# Designing a minibinder for an N-acetyltransferase

The target is an N-acetyltransferase from Hyphomicrobiales incertae sedis.

Target sequence: MSGLPPSITLTGMIVRLEPLTAAHESEIAEAAKDPAIWKHTAFARTAHDYVASALKAQAEGEQVPFVVRRLSDGKVCGMSRLFEIDAHHRRCEIGYTWYIPEEWGTKVNPEAKLLLMTHCFEVWGARRVQFKTDHENLRSQAAIAKLGAVKEGVLRAHMIRPDGTQRHSVIYSVTNEEWPKVKAGLEARLD

Starting binder sequence: MKKFSEMTKEERIAFLKEHEPGLYATLQRQLARRAAKGKTPEELSELISKYLENLPIYIDSLQ

In silico complex, binder last:
Amino acid sequence: MSGLPPSITLTGMIVRLEPLTAAHESEIAEAAKDPAIWKHTAFARTAHDYVASALKAQAEGEQVPFVVRRLSDGKVCGMSRLFEIDAHHRRCEIGYTWYIPEEWGTKVNPEAKLLLMTHCFEVWGARRVQFKTDHENLRSQAAIAKLGAVKEGVLRAHMIRPDGTQRHSVIYSVTNEEWPKVKAGLEARLD
Amino acid sequence: MKKFSEMTKEERIAFLKEHEPGLYATLQRQLARRAAKGKTPEELSELISKYLENLPIYIDSLQ
Repeated sequence: MSGLPPSITLTGMIVRLEPLTAAHESEIAEAAKDPAIWKHTAFARTAHDYVASALKAQAEGEQVPFVVRRLSDGKVCGMSRLFEIDAHHRRCEIGYTWYIPEEWGTKVNPEAKLLLMTHCFEVWGARRVQFKTDHENLRSQAAIAKLGAVKEGVLRAHMIRPDGTQRHSVIYSVTNEEWPKVKAGLEARLD
Repeated sequence: MKKFSEMTKEERIAFLKEHEPGLYATLQRQLARRAAKGKTPEELSELISKYLENLPIYIDSLQ
């Protein structure tokens, strides 16, 4: 079973990451009704389009999408995906990530990243996990760097933003050799 | 049926072990990791209490 990271529940202290199913759509729509969620994303304009593309990519064996459920009240508070999966080179990307505004800057994202990277490196056997973000999104760049990811460069003219403007993307990575140190740092942040 | 919010600490732990094995396993991993870092029994007991206090709204909603 080396083709995709296993699509299984990943349980933390604050959140549980659940494999996406069609049954999640109403909870996701409720969580994502604040338009601020979609204002600064390159990957979807609505919760419906996000879920439809995620279910399609999952069914095609291309991506492993997760729903982020917060354990304090059982509500969906975000989503993320494993994608750009290459089983031969054992690498993938974490992205397509959004959270409800009340969870921006909280420990939800650090724990979700800890769970996802533990899964990629220690269960699936990844050699590399990567991240991309908008070159103008300094908060996202700082958050990725704070994980201990290494900036590798800028993908010039990488994407067209939803408003038609040009996005350059900054690419970061964590390697399996770096993972023990990155993991310890994330664990310390969550303690 | 007794709600999670009405259970004692010991009853909550037993409930998680039986009915929410993912939550139980997560708690056990975190206790083991912190014990290995030298946390005292009192500090570990506090972690258990905080973890269990954060669950009743969610777990009772499942029942």

All structures and binding outcomes here are computed, and none has been tested by experiment.

## Trial 1

Problem: The starting binder is the first baseline. Its Q30, in helix 2, rests against target M13. What does the mutation Q30→E do?

Solution: It is predicted to boost binding and becomes the baseline. E30 still touches M13, but brings a negative charge near target D191. That would ordinarily be unfavorable, so the contacts do not explain the gain.

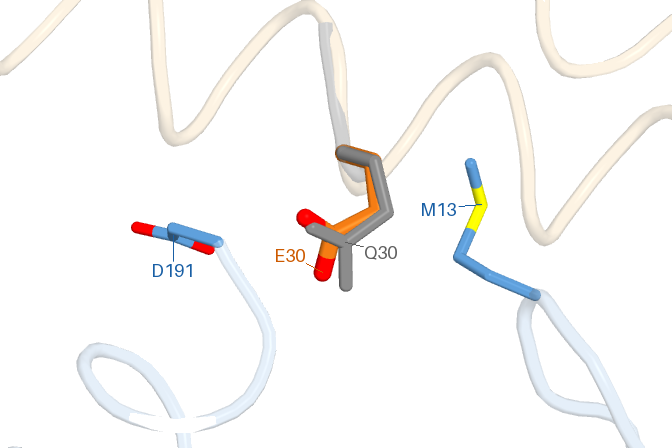
Q30→E with target M13 and D191, showing the old side chain in gray, the new in orange and target residues in blue. These views use one predicted model apiece and draw its polar contacts as dashes; the description keeps to bonds found in a majority of the models.

## Trial 2

Problem: Binder T26, in helix 2, lies against target T11, G12 and M13 and hydrogen-bonds to the T11 backbone. Binder I57, in helix 3, touches target D73. How do T26→S and I57→E fare together?

Solution: The pair is predicted to diminish binding and is dropped. S26 shifts its hydrogen bond to G12 and leaves M13, while E57 puts like charge beside D73. Binder R29 gains a bond to the T11 backbone, but binder L47 loses M13 and binder Y58 loses packing on target R16 and R69. Repulsion and looser packing could both contribute.

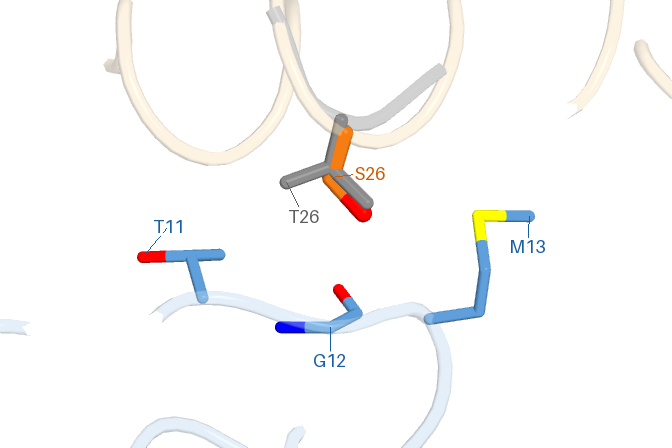
T26→S with target T11, G12 and M13.

## Trial 3

Problem: E20, in a binder loop, forms a salt bridge with target R16. What follows from E20→D?

Solution: Binding is predicted to diminish, so E20 stays. D20 keeps the bridge, but binder Y58 no longer packs against R16. The shorter acid may hold that arginine in a less useful position.

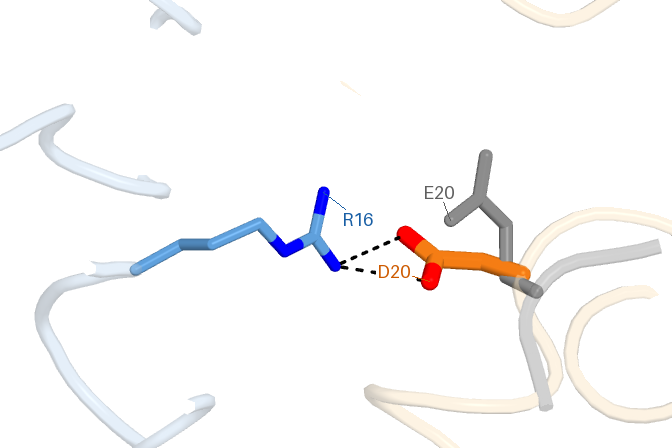
E20→D with target R16.

## Trial 4

Problem: In binder helix 3, L47 touches target M13, while Y58 hydrogen-bonds to target R16 and lies against R16, R69, L71, D73 and G74. What is the effect of L47→M with Y58→M?

Solution: Together they are predicted to boost binding, and both enter the baseline. M47 stays on M13, and M58 keeps only L71 and G74. Binder L55 now reaches L71, and binder R29 bonds to the target T11 backbone. Flexible methionines may let the helix settle more snugly, though neither can be credited alone.

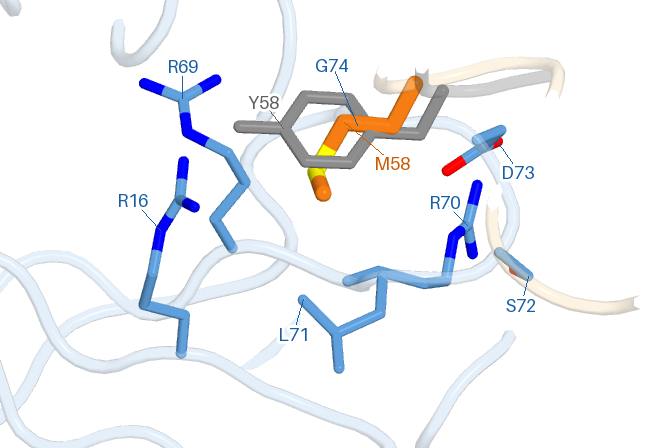
Y58→M with target R16 and the stretch from R69 to G74.

## Trial 5

Problem: Binder M47 sits on target M13, and binder I57 on target D73. What happens with M47→L and I57→K?

Solution: These mutations are predicted to diminish binding, and the baseline stands. L47 and K57 keep the same partners, and the lysine forms no salt bridge with D73 despite their opposite charges. Binder R29 loses its bond to the target T11 backbone, which may be part of the cost.

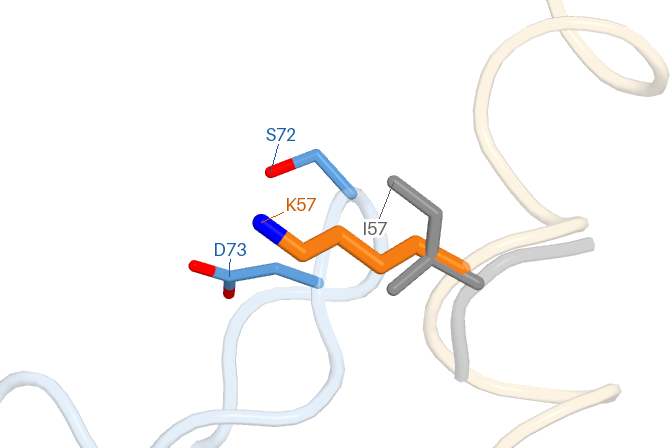
I57→K with target S72 and D73.

## Trial 6

Problem: Along binder helix 2, G22 grazes target T11, T26 and R29 bond to the T11 backbone, and E30 touches target M13. T26 also covers target T11 to M13. How does the binder respond to G22→E, T26→S, R29→A and E30→Q?

Solution: The set is predicted to diminish binding sharply and is discarded. No reliable bound arrangement emerges, so new contacts cannot be read. Altering so much of the face opposite the T11 to M13 loop may unseat the helix.

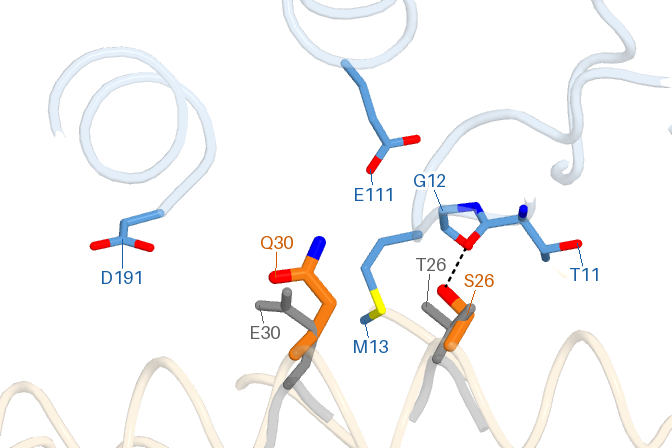
T26→S and E30→Q with target T11, G12, M13, E111 and D191.

## Trial 7

Problem: In binder helix 3, M47 touches target M13, N54 touches target S72, I57 touches target D73, and P56 has no lasting partner. What do M47→L, N54→T, P56→V and I57→K do together?

Solution: The combination is predicted to boost binding and becomes the baseline. T54 touches target L71 as well as S72, L47 and K57 keep the same partners, and V56 makes no stable contact. Binder Y51 gains a hydrogen bond to the target G12 backbone and binder M58 reaches D73, while binder R29 loses its bond to target T11.

M47→L and I57→K lost ground in trial 5, so the difference lies with N54→T, P56→V or both. Threonine's methyl group may suit L71, and removing proline may make the helix more regular.

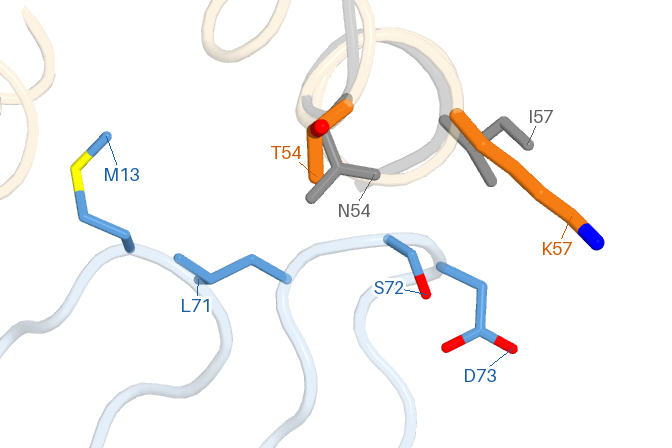
N54→T and I57→K with target M13, L71, S72 and D73.

## Trial 8

Problem: Binder R33, in helix 2, leans on target E187 and forms a salt bridge with target D191. Binder M58 covers target L71, D73 and G74. What comes of R33→Y with M58→K?

Solution: Binding is predicted to diminish greatly, and neither mutation is kept. The model cannot place this binder with confidence. Tyrosine cannot supply a salt bridge, and lysine would bring charge next to nonpolar L71, so either could be responsible.

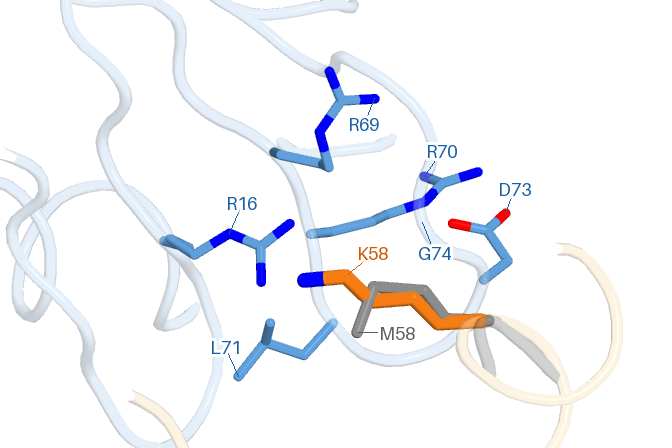
M58→K, overlaid on the baseline's pose, with target R16, R69, R70, L71, D73 and G74.

## Trial 9

Problem: Binder R33 and R34 both form salt bridges with target D191, while binder K57 and M58 rest on the target's L71 to G74 loop. How do R33→Q, R34→D, K57→R and M58→N change things?

Solution: They are predicted to diminish binding severely, leaving the baseline in place. The bound position is too uncertain to assign contacts. Plausible causes include losing the positive charges facing D191, adding an acid there, and making position 58 polar.

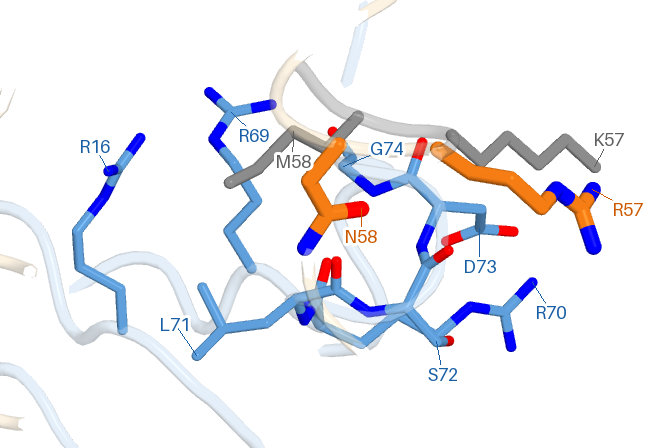
M58→N and K57→R, overlaid on the baseline's pose, with target R16 and R69 to G74.

## Trial 10

Problem: Binder G22 only brushes target T11, and binder L55, in helix 3, contacts target L71. What is the result of G22→T with L55→I?

Solution: The pair is predicted to diminish binding and is set aside. Both new residues keep the old contacts, and binder R34 adds packing on target D191. However, binder E20, L23 and Y51 lose their links to target R16, T11 and G12, respectively. Side chains that branch close to the backbone may nudge the helices out of position.

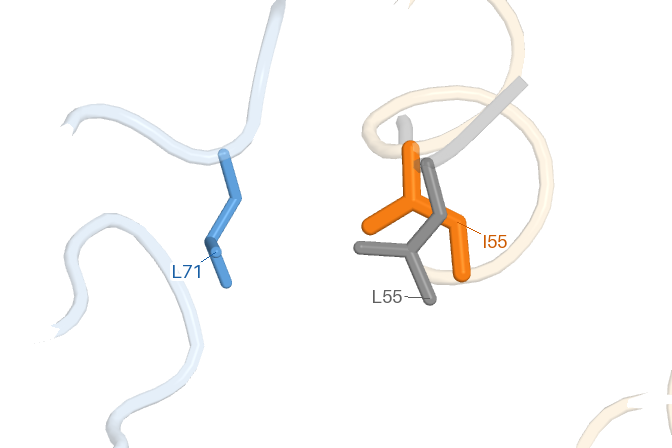
L55→I with target L71.

## Trial 11

Problem: Binder E20 pairs with target R16, and binder T54 touches target L71 and S72. What do E20→V and T54→V do?

Solution: A steep drop in binding is predicted, so both are rejected. V20 has no lasting contact. V54 keeps L71 and S72, but binder Y51 loses its bond to target G12. The missing salt bridge is a likely cause, although losing threonine's hydroxyl may also matter.

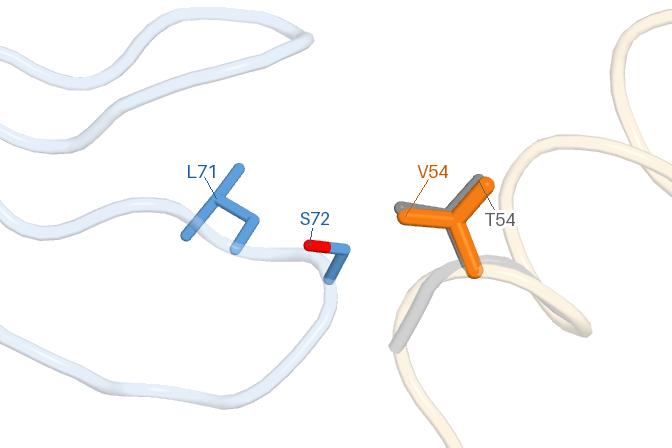
T54→V with target L71 and S72.

## Trial 12

Problem: Binder L47 rests on target M13, and binder K57 on target D73. How does L47→G with K57→M perform?

Solution: This variant is predicted to diminish binding greatly and is not adopted. M57 still touches D73, but G47 leaves M13. Binder Y51 loses its bond to target G12, and binder T54 loses target S72. Glycine removes a hydrophobic contact and may loosen helix 3, though its effect is not isolated.

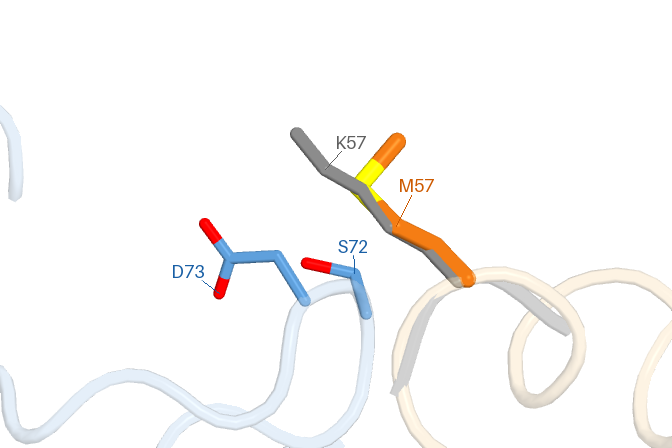
K57→M with target S72 and D73.

## Trial 13

Problem: L23, in binder helix 2, sits against target T11 and L71. What does L23→D do?

Solution: This single mutation is predicted to diminish binding sharply, and L23 stays. D23 trades its packing for a salt bridge with target R16. Binder M58 gains R16 but loses target D73, and binder Y51 loses its bond to target G12. The new charge pair apparently cannot replace a hydrophobic side chain beside L71.

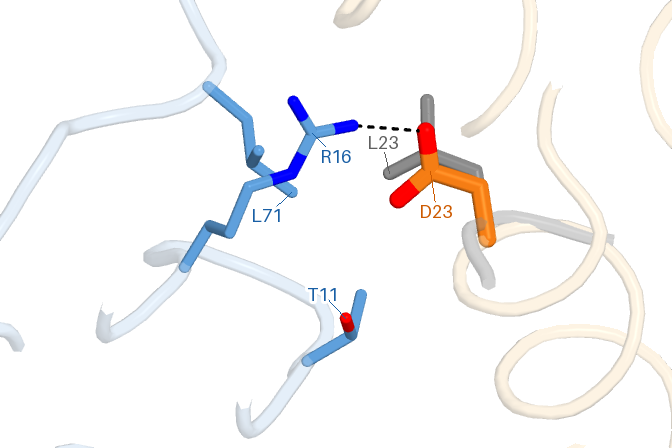
L23→D with target T11, R16 and L71.

## Trial 14

Problem: Binder T26 bonds to the target T11 backbone and covers T11 to M13, while binder K57 touches target D73. What follows from T26→Q with K57→Y?

Solution: Binding is predicted to diminish, and the baseline holds. Q26 keeps the packing without the hydrogen bond, and Y57 stays on D73. Binder L23 loses T11 and binder L47 loses M13, suggesting that the larger residues disturb the fit nearby.

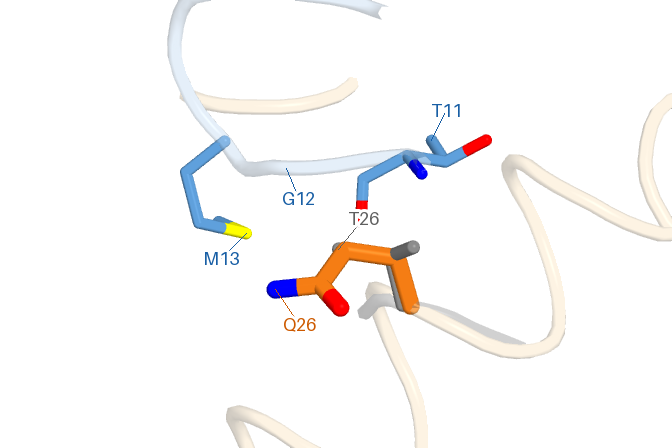
T26→Q with target T11, G12 and M13.

## Trial 15

Problem: Binder T26 again lies along target T11 to M13, bonded to the T11 backbone. What about T26→N alone?

Solution: Predicted binding is essentially unchanged, so T26 is retained. N26 touches T11 and G12 and bonds to the G12 backbone, while binder L23 loses T11. One backbone bond may substitute for another. S26 made the same contacts in trial 2, which casts some suspicion on I57→E there.

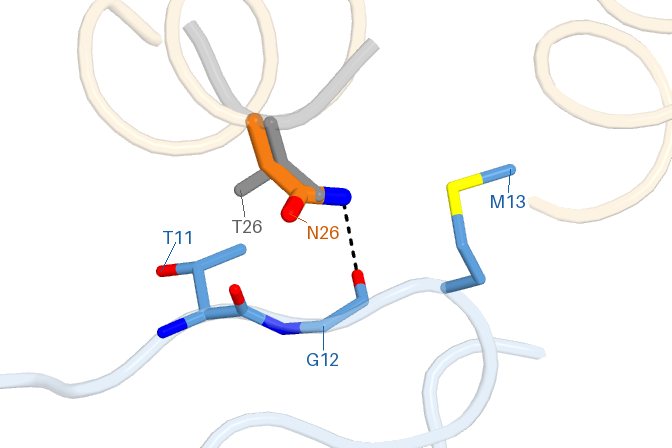
T26→N with target T11, G12 and M13.

## What this target wants

The best design comes from trial 7 and carries Q30→E, N54→T, P56→V, I57→K and Y58→M. It is predicted to bind far better than the start, with a confidently modelled interface.

Final sequence: MKKFSEMTKEERIAFLKEHEPGLYATLQRELARRAAKGKTPEELSELISKYLETLVKMIDSLQ

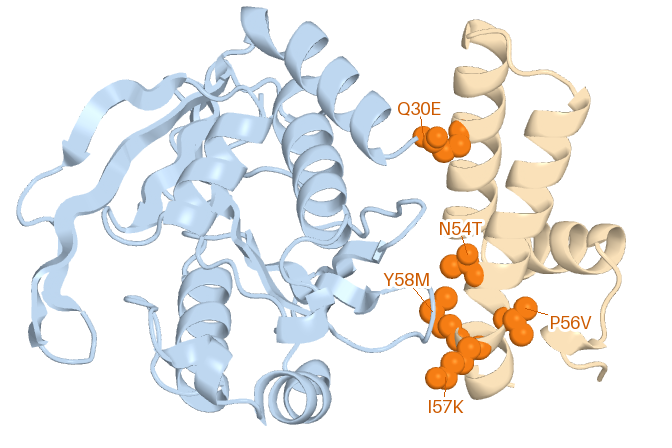
The final complex, with the target pale blue, the binder pale orange and side chains that differ from the start as orange spheres.

The predictions favor nonpolar cover for target M13 and L71. On the binder, that means leucine or methionine at 47 and Y51 against M13, with L23, L55 and M58 around L71 and T54 alongside. They also favor hydrogen bonds to the backbone of target T11 and G12, supplied by binder Y51 and a compact polar residue at 26, either threonine or asparagine.

Among charged binder residues, the best model uses glutamate at 20 for target R16 and arginines at 33 and 34 for target D191, although those arginines are never mutated alone. Glutamate is preferred to glutamine at 30 for unclear reasons, and lysine at 57 helps form the best design without showing a benefit of its own.

The predictions argue against shortening binder E20 or putting an acid at 23. Less certainly, because other mutations accompany them, they discourage an uncharged residue at 20, glycine at 47, an acid at 57 and lysine or asparagine at 58.